Biochemist: A phenylalanine on a strand, flanked by a proline and the aromatic rings of a helix, marks this site on ribosomal-protein-alanine acetyltransferase from Lactobacillales.

The target sequence is: MTTIAPLTQNNAELIANTWHYDGIYNFYDMSSDPEDYEEILSPKLRANHYFQVVAEGQLTGFFMVEPTDQPSIVEVGLGMKPSLTDQGKGQQFVQLILAFVNTHYHPETVIFDVAEFNIRAQTCYRNLGFMPVKRHWQATNGGQYPFVEMQLILNTDSDHH

The starting minibinder, 63 residues long, is: MKVKFKLPFTNLEDFEEYFKGDFTPEEKEKIREKFLELMKEIEEGKYSSKDPEKQFEFFQRLL

Structure prediction before any mutation:
Amino acid sequence: MTTIAPLTQNNAELIANTWHYDGIYNFYDMSSDPEDYEEILSPKLRANHYFQVVAEGQLTGFFMVEPTDQPSIVEVGLGMKPSLTDQGKGQQFVQLILAFVNTHYHPETVIFDVAEFNIRAQTCYRNLGFMPVKRHWQATNGGQYPFVEMQLILNTDSDHH
Amino acid sequence: MKVKFKLPFTNLEDFEEYFKGDFTPEEKEKIREKFLELMKEIEEGKYSSKDPEKQFEFFQRLL
């Protein structure tokens, strides 16, 4: 059984202080960016945007849903437990999150903002129907890095145009 | 369904444990007031506390 719940402080601390990714993917460690680190550790800054994924009683990942200036568009960030990465489980993890977002937020568009080097994530999102829409430089991790914004347009079962 | 949303708290004691942290005492009191208001709505039968969509709405309304 898999559940999604608001991210707890205990799990936020576990993620922020102990989740370390291999090689170039350590770019995504929460501790690599002071702003991300502060945000995930603060109940106030997390607000109602951060969620944990628990499968079979185990914390398997987290995600956040950020509103944009357009109510029908949400940006999603996510992270899998490091020990579970690169085992062919990423697509199922993302699908689960997209189903949750579709069910509770009803967005017309979902955005992932992905580091350009992260071909693994980009491939995963493309297989789920995301399309790259623009490139930009992102201030993060104490520097500037190239990112790709990827978008998915969602249709509901009742929508026929 | 593939996945269910589940609130980590269903009573005041669990709520207070969930929200301990970097809120000021004044902020905590305001959130506590909202929690009690929402619990009263459930007692009045306005929505089910066991419905995942209503639990999600409850969480969104707290903050």
């Amino acid at each position: 059984m898999t559940t999604i719940a608001p991210l707890t402080q205990n799990n936020a601390e576990l993620i922020a202080n102990t989740w370390h990714y291999d090689g170039i993917y350590n770019f995504y460690d929460m501790s690599s960016d002071p702003e991300d680190y502060e945000e995930i550790l603060s109940p106030k800054l997390r607000a109602n945007h951060y969620f944990q994924v628990v499968a079979e009683g185990q914390l398997t990942g987290f995600f956040m849903v950020e509103p944009t200036d357009q109510p029908s568009i949400v940006e999603v960030g996510l992270g899998m437990k490091p020990s579970l990465t690169d085992q062919g489980k990423g697509q199922q993890f993302v699908q689960l999150i997209l189903a949750f977002v579709n069910t509770h937020y009803h967005p017309e568009t979902v955005i992932f903002d992905v580091a350009e080097f992260n071909i693994r994530a980009q491939t995963c999102y493309r297989n789920l129907g995301f399309m790259p829409v623009k490139r930009h430089w992102q201030a993060t991790n104490g520097g500037q890095y190239p990112f790709v914004e990827m978008q998915l347009i969602l249709n509901t079962d009742s929508d026929h145009h | 369904m593939k996945v269910k949303f589940k609130l980590p708290f269903t009573n005041l004691e669990d709520f207070e444990e969930y929200f301990k942290g970097d809120f000021t005492p004044e902020e905590k009191e305001k959130i506590r007031e909202k929690f009690l208001e929402l619990m009263k709505e459930i007692e009045e039968g306005k929505y089910s506390s066991k419905d995942p969509e209503k639990q999600f709405e409850f969480f969104q309304r707290l903050l």

How do they meet?

Structural biologist: The structures and every change in binding are computed predictions, unconfirmed by measurement. That phenylalanine is the target's Phe51, and the binder's Phe5, Phe56 and Phe59 gather around it. The binder's first strand pairs with the target's backbone at Ile4, its third helix reaches the target's Asn48, and a loop meets the target's Ser42 through Lys44.

Biochemist: What does serine in place of the binder's Pro52 do?

Structural biologist: It is predicted to be harmless, with no gain, so the parent sequence stays. The proline, in the third helix, only grazes the target's His104, and serine makes no lasting contact.

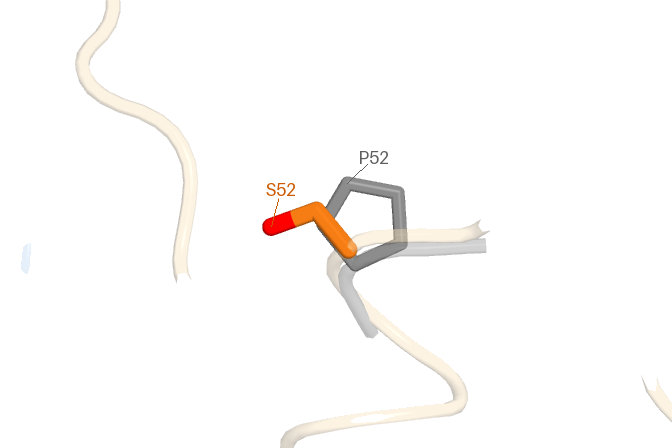
Serine (orange) in place of Pro52 (gray), with no target residue, blue in these close-ups, near enough to be drawn. Throughout, dashed lines are the polar contacts of just the one model drawn; a bond that most other predictions lack is treated as absent in the text.

Biochemist: And phenylalanine in place of Asp22, isoleucine in place of Phe23 and tryptophan in place of Phe59?

Structural biologist: That scores below the parent sequence. In the binder's loop, Asp22 hydrogen-bonds to the target's Ser42 and Lys44 backbone, while Phe23 rests on the target's Pro43 and Lys44. Phenylalanine cannot supply the aspartate's bonds, but the variant has no reliable placement, and no single mutation can be blamed.

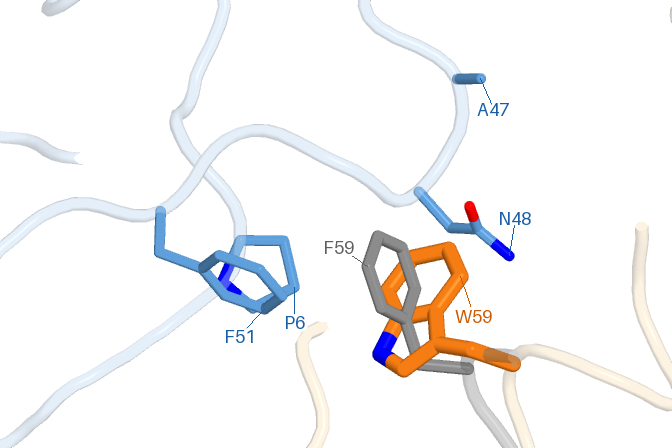
Tryptophan in place of Phe59, overlaid on the parent's pose, near target Pro6, Asn48 and Phe51.

Biochemist: What about asparagine in place of Leu63?

Structural biologist: It is a predicted loss. This terminal leucine lies against the target's Ala47 and Asn48. The new contacts are uncertain, but a small polar amide may cover that loop less well.

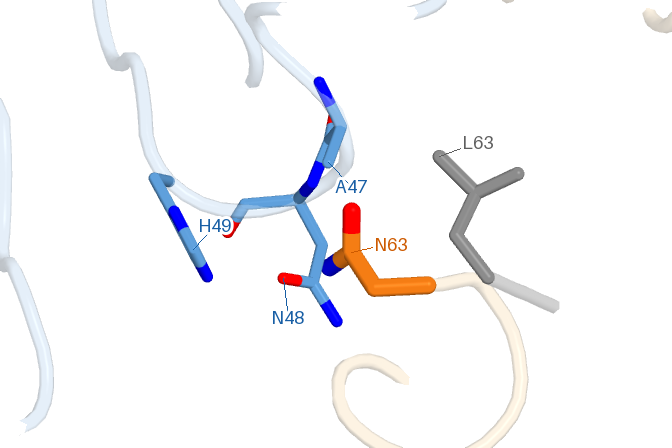
Asparagine in place of Leu63, overlaid on the parent's pose, near target Ala47, Asn48 and His49.

Biochemist: Leucine in place of Val3, with glutamine in place of Phe23?

Structural biologist: The pair is predicted to be harmful. Val3, on the binder's strand, nestles against the target's Thr2, Ile4 and Leu96. Leucine favors strands less, and glutamine removes the ring beside the target's Pro43. Either could matter, since the resulting arrangement is unclear.

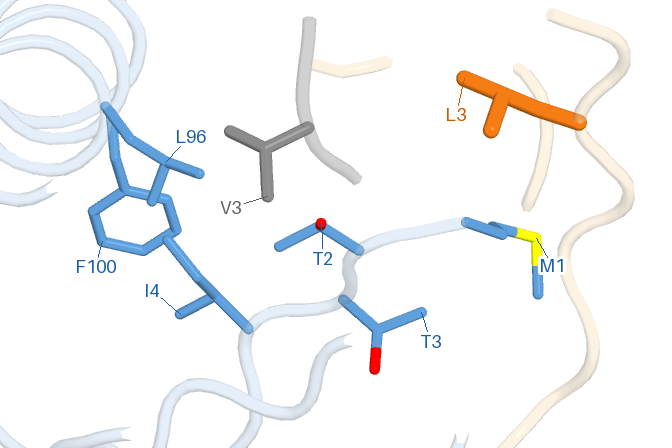
Leucine in place of Val3, overlaid on the parent's pose, near target Thr2, Ile4 and Leu96.

Biochemist: How about tyrosine in place of Lys2, and isoleucine in place of both Phe59 and Gln60?

Structural biologist: This trial scores below the parent sequence. Lys2 has no steady partner, but Phe59 touches the target's Pro6, Asn48 and Phe51, and Gln60 hydrogen-bonds to that asparagine. Isoleucine offers neither ring nor amide, a plausible cost, though the variant cannot be placed with confidence.

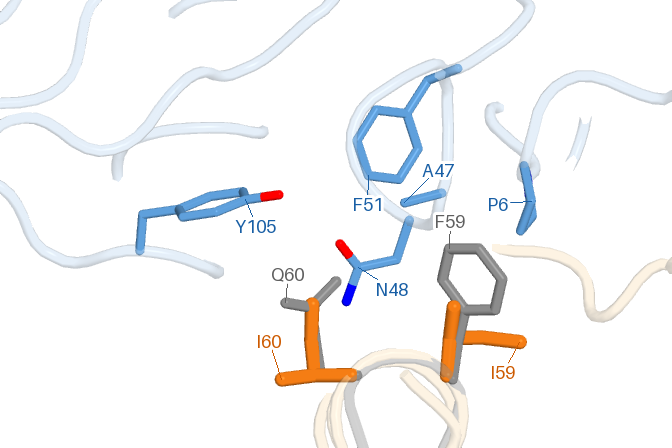
Isoleucines in place of Phe59 and Gln60, near target Pro6, Asn48 and Phe51.

Biochemist: And histidine in place of Phe59, alone?

Structural biologist: A predicted loss. Its contacts are unresolved, but histidine is smaller and more polar, so I infer that the surface around the target's Pro6 prefers a nonpolar ring.

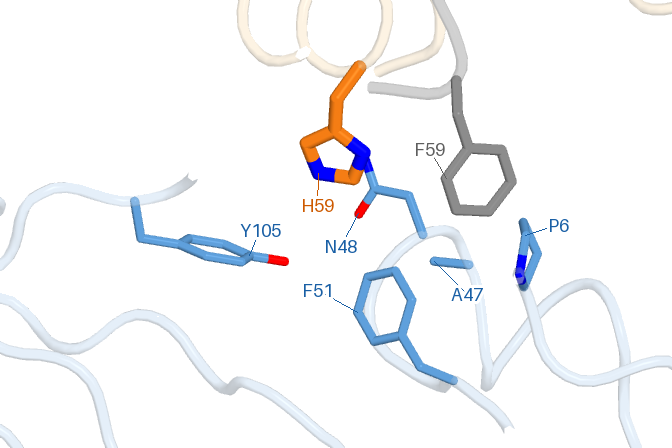
Histidine in place of Phe59, overlaid on the parent's pose, near target Pro6, Asn48 and Phe51.

Biochemist: What of valine in place of Lys6, alanine in place of Ser49 and glutamate in place of Arg61?

Structural biologist: That is a predicted gain and becomes the parent sequence. Just past the binder's strand, Val6 keeps the backbone hydrogen bond to the target's Ile4 and adds packing against the target's Thr3. Its branched side chain suits an extended backbone. The other two positions make no steady contact before or after, so valine is a plausible contributor, though it is not isolated.

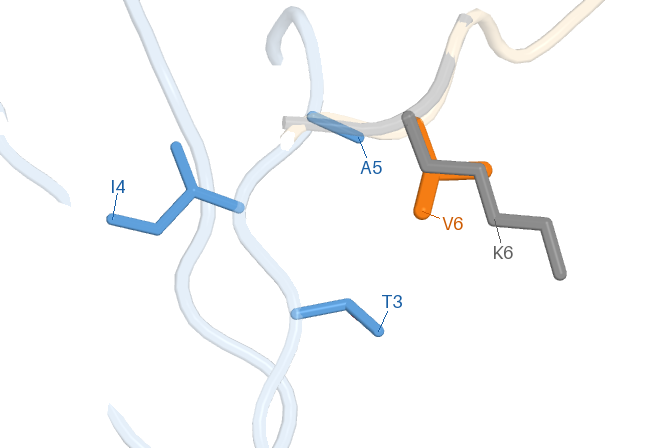
Valine in place of Lys6, near target Thr3, Ile4 and Ala5.

Biochemist: Glutamate in place of both Asp22 and Gln60, with leucine in place of Phe56?

Structural biologist: It scores far below the parent sequence. Phe56, on the third helix, sits among the target's Phe51, Phe100, His104 and Tyr105, a cluster leucine may fill poorly. The glutamates could also disturb hydrogen bonds to the target's Ser42, Lys44 and Asn48. No dependable structure separates these possibilities.

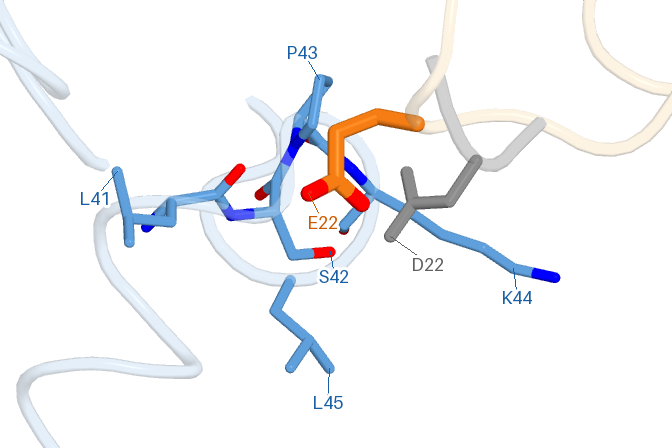
Glutamate in place of Asp22, overlaid on the parent's pose, near target Ser42, Pro43 and Lys44.

Biochemist: What about phenylalanine in place of Tyr18, lysine in place of Ile31 and serine in place of Pro52?

Structural biologist: Together they are predicted to be helpful, and all three carry forward. On the first helix, Phe18 loses tyrosine's hydrogen bond to the target's Leu7 backbone but still lies against its Pro6 and Thr8, so the hydroxyl seems dispensable. Positions 31 and 52 have no steady partners, while the binder's Val3 now reaches the target's Phe100. These contacts do not settle the cause.

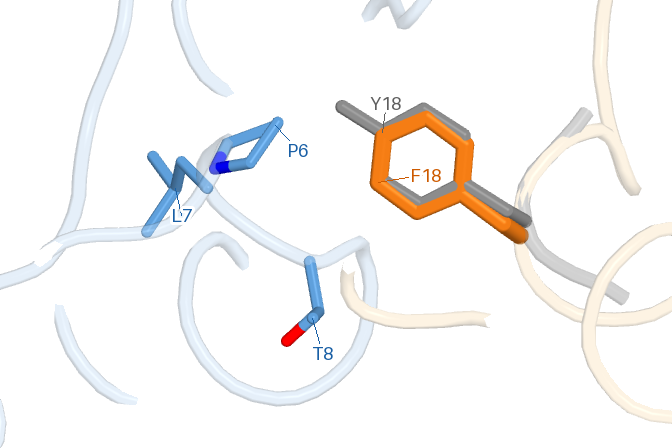
Phenylalanine in place of Tyr18, near target Pro6, Leu7 and Thr8.

Biochemist: Leucine in place of Phe5, glutamine in place of Lys20 and tryptophan in place of Phe56?

Structural biologist: A large predicted loss. From the binder's strand, Phe5 spans the target's Ile4, Ala5, Pro6, Phe51 and Phe100, whereas leucine keeps only Ile4 and Phe100. Trp56 retains its aromatic neighbors, and position 20 still just brushes the target's Pro43. The binder's Leu7 and Phe59 pick up packing while its Gln60 loses some. The smaller side chain at position 5 is a likely cost, but tryptophan's bulk could contribute.

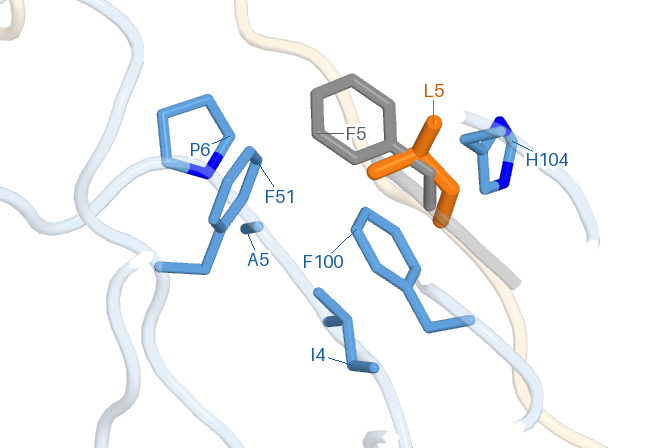
Leucine in place of Phe5, near target Ile4, Pro6, Phe51 and Phe100.

Biochemist: And just isoleucine in place of Phe56?

Structural biologist: That is predicted to be very harmful. The new geometry is uncertain, but this trial isolates the position. A branched aliphatic side chain probably cannot match a flat ring among the target's four aromatic residues, and it also suits a helix less well.

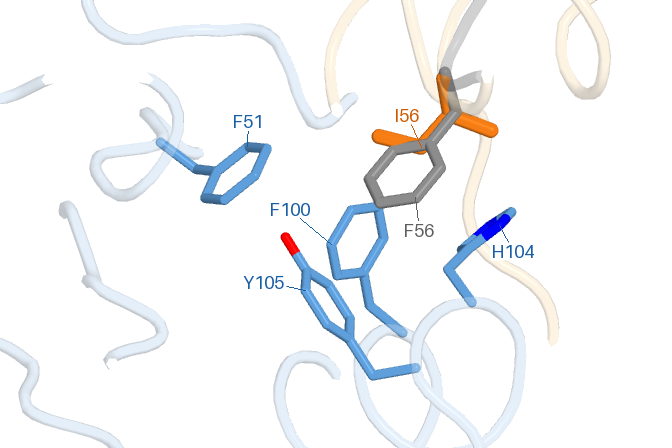
Isoleucine in place of Phe56, near target Phe51, Phe100, His104 and Tyr105.

Biochemist: What about leucine in place of both Phe5 and Phe59, with serine in place of Phe18?

Structural biologist: The variant scores far below the parent sequence. All three rings touch the target's Pro6, and proline packs well against aromatic faces. Removing them together probably dismantles that enclosure, although no trustworthy pose shows it.

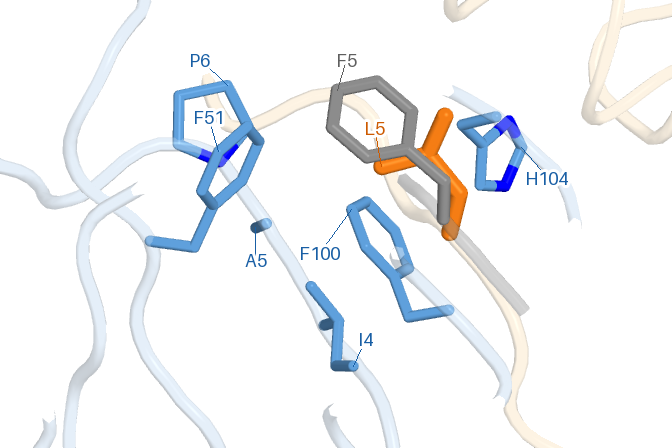
Leucine in place of Phe5, beside target Ile4, Ala5, Pro6 and Phe51.

Biochemist: Tyrosine in place of Phe23, and aspartate in place of Phe56?

Structural biologist: The predicted loss is large, and the binder's placement is doubtful. Tyrosine keeps a ring for the target's Pro43 and Lys44, whereas aspartate brings a charge to the aromatic cluster. I suspect the aspartate, given that position's sensitivity.

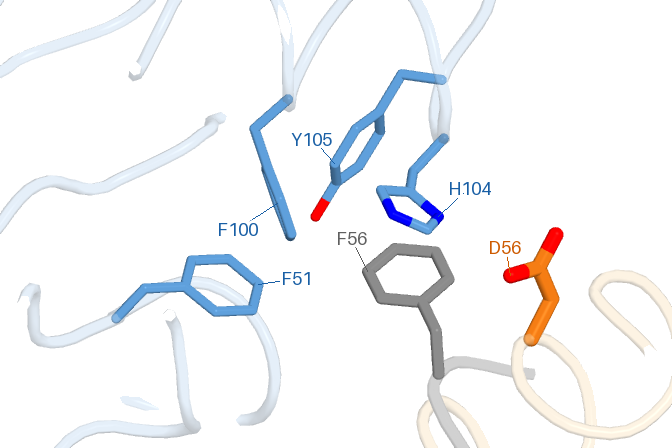
Aspartate in place of Phe56, overlaid on the parent's pose, near target Phe51, Phe100, His104 and Tyr105.

Biochemist: How does histidine in place of Leu63 fare?

Structural biologist: It scores above the parent sequence and is kept. Histidine preserves the packing against the target's Ala47 and Asn48 and adds a hydrogen bond to the Ala47 backbone, although the binder's Gln60 loses its backbone bond to Asn48. Since asparagine fares worse here, the benefit may require a broad packing surface as well as polarity.

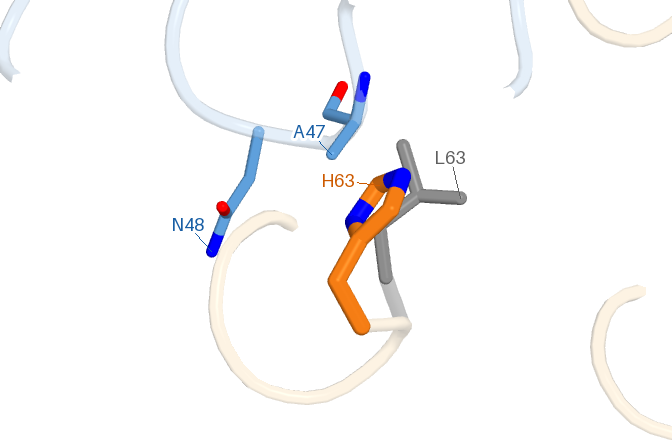
Histidine in place of Leu63, near target Ala47 and Asn48.

Biochemist: Leucine in place of Lys4, with tyrosine in place of Phe5?

Structural biologist: They score about level with the parent sequence and are not kept. Position 4 adds a backbone bond with the target's Thr2 to the one with its Ile4, and the binder's Gln60 regains its backbone bond. Tyr5 keeps the ring's contacts except for the target's Ala5. The extra bonds bring no clear net benefit.

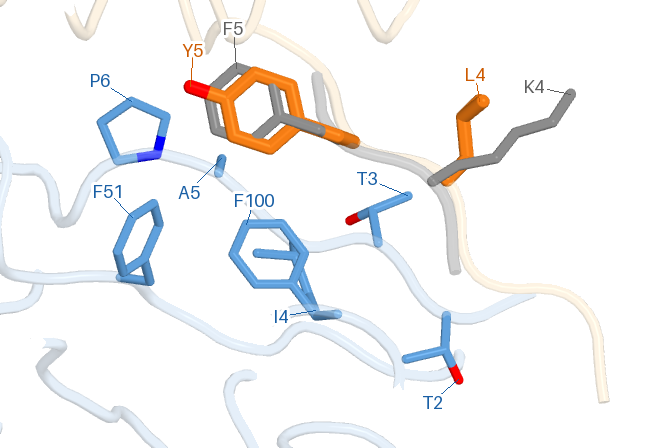
Leucine in place of Lys4 and tyrosine in place of Phe5, near target Thr2, Ile4, Pro6 and Phe51.

Biochemist: What of serine in place of Asp22, lysine in place of Glu27 and leucine in place of Phe56?

Structural biologist: The combination is predicted to be very harmful. Glu27, on the second helix, forms a salt bridge with the target's Lys44, which lysine would tend to repel. The neighboring Asp22 carboxylate and the Phe56 ring also disappear. The new contacts are unknown, and the blame cannot be divided.

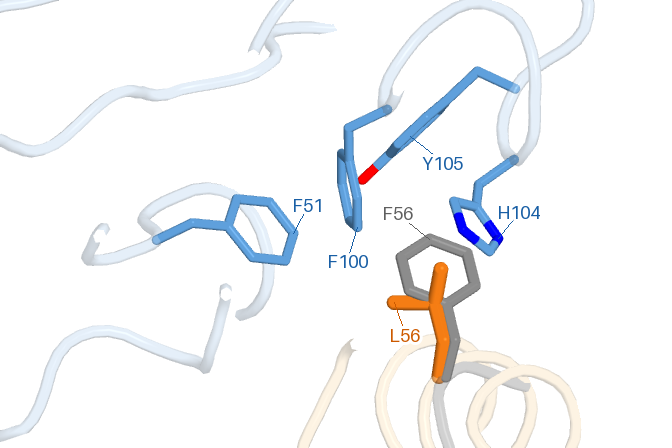
Leucine in place of Phe56, near target Phe51, Phe100, His104 and Tyr105.

Biochemist: And tyrosine in place of Phe5, with leucine in place of Lys28?

Structural biologist: A predicted gain, giving a new parent sequence. Tyr5 again keeps all the ring's partners but the target's Ala5. The binder's Lys4 gains a backbone bond with the target's Thr2, Phe18 reaches the target's Leu7, and Gln60 recovers its backbone bond. Position 28, in the second helix, has no steady contact either way. Tyrosine paired with Leu4 gives no gain, and the contacts do not clearly explain the difference.

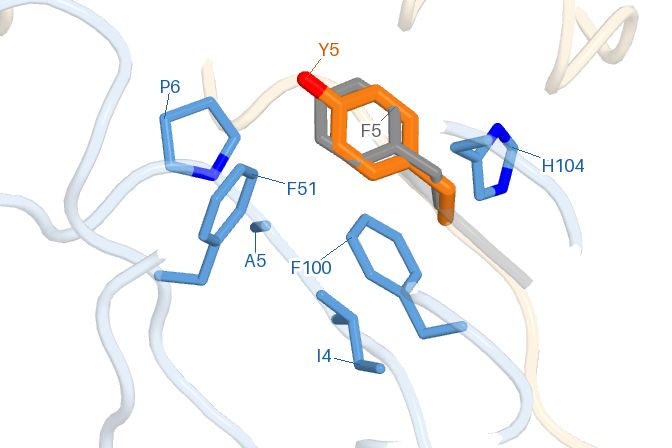
Tyrosine in place of Phe5, near target Ile4, Pro6, Phe51 and Phe100.

Biochemist: What about tyrosine in place of Gln60?

Structural biologist: It scores below the parent sequence. Tyrosine still touches the target's Asn48 and bonds to it through the binder's backbone, but glutamine's side-chain bond to the Asn48 backbone is gone, which probably accounts for the loss.

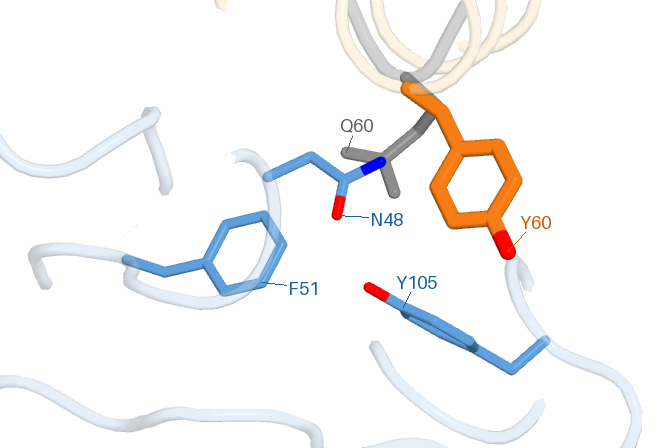
Tyrosine in place of Gln60, near target Asn48, Phe51 and Tyr105.

Biochemist: Which design comes out best overall?

Structural biologist: The one carrying Tyr5, Val6, Phe18, Leu28, Lys31, Ala49, Ser52, Glu61 and His63. It scores far above the start, with a confidently predicted interface.

Its sequence is: MKVKYVLPFTNLEDFEEFFKGDFTPEELEKKREKFLELMKEIEEGKYSAKDSEKQFEFFQELH

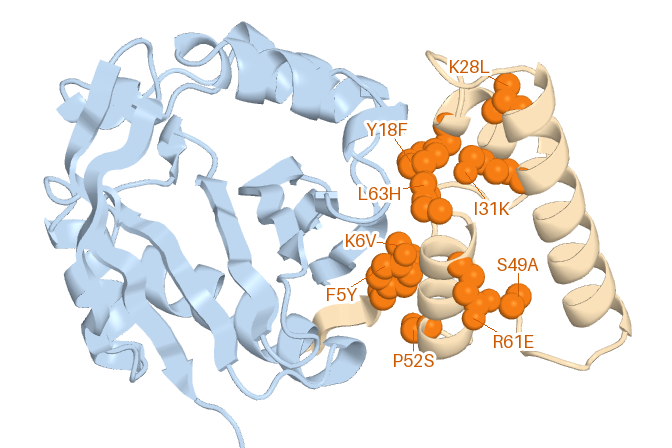
The final complex, with the target pale blue, the binder pale orange and side chains that differ from the start as orange spheres.

Biochemist: So what does this target want from a binder?

Structural biologist: The predictions favor a strand paired with the target's Thr2 through Ile4, with valines at binder positions 3 and 6, and aromatic rings at 5, 18 and 59 around the target's Pro6. Most clearly, they favor phenylalanine at 56 against the target's aromatic cluster. At the edges, they favor Gln60 and His63 for hydrogen bonds to the target's Asn48 and Ala47, and they support keeping Asp22, Phe23 and Glu27 around the target's Lys44. The evidence for those three, and for positions 3, 5, 6 and 18, comes only from combined mutations. They disfavor giving up the phenylalanine at 56 or 59, asparagine at 63 and tyrosine at 60, and probably also leucine at 5 or a positive charge facing the target's Lys44.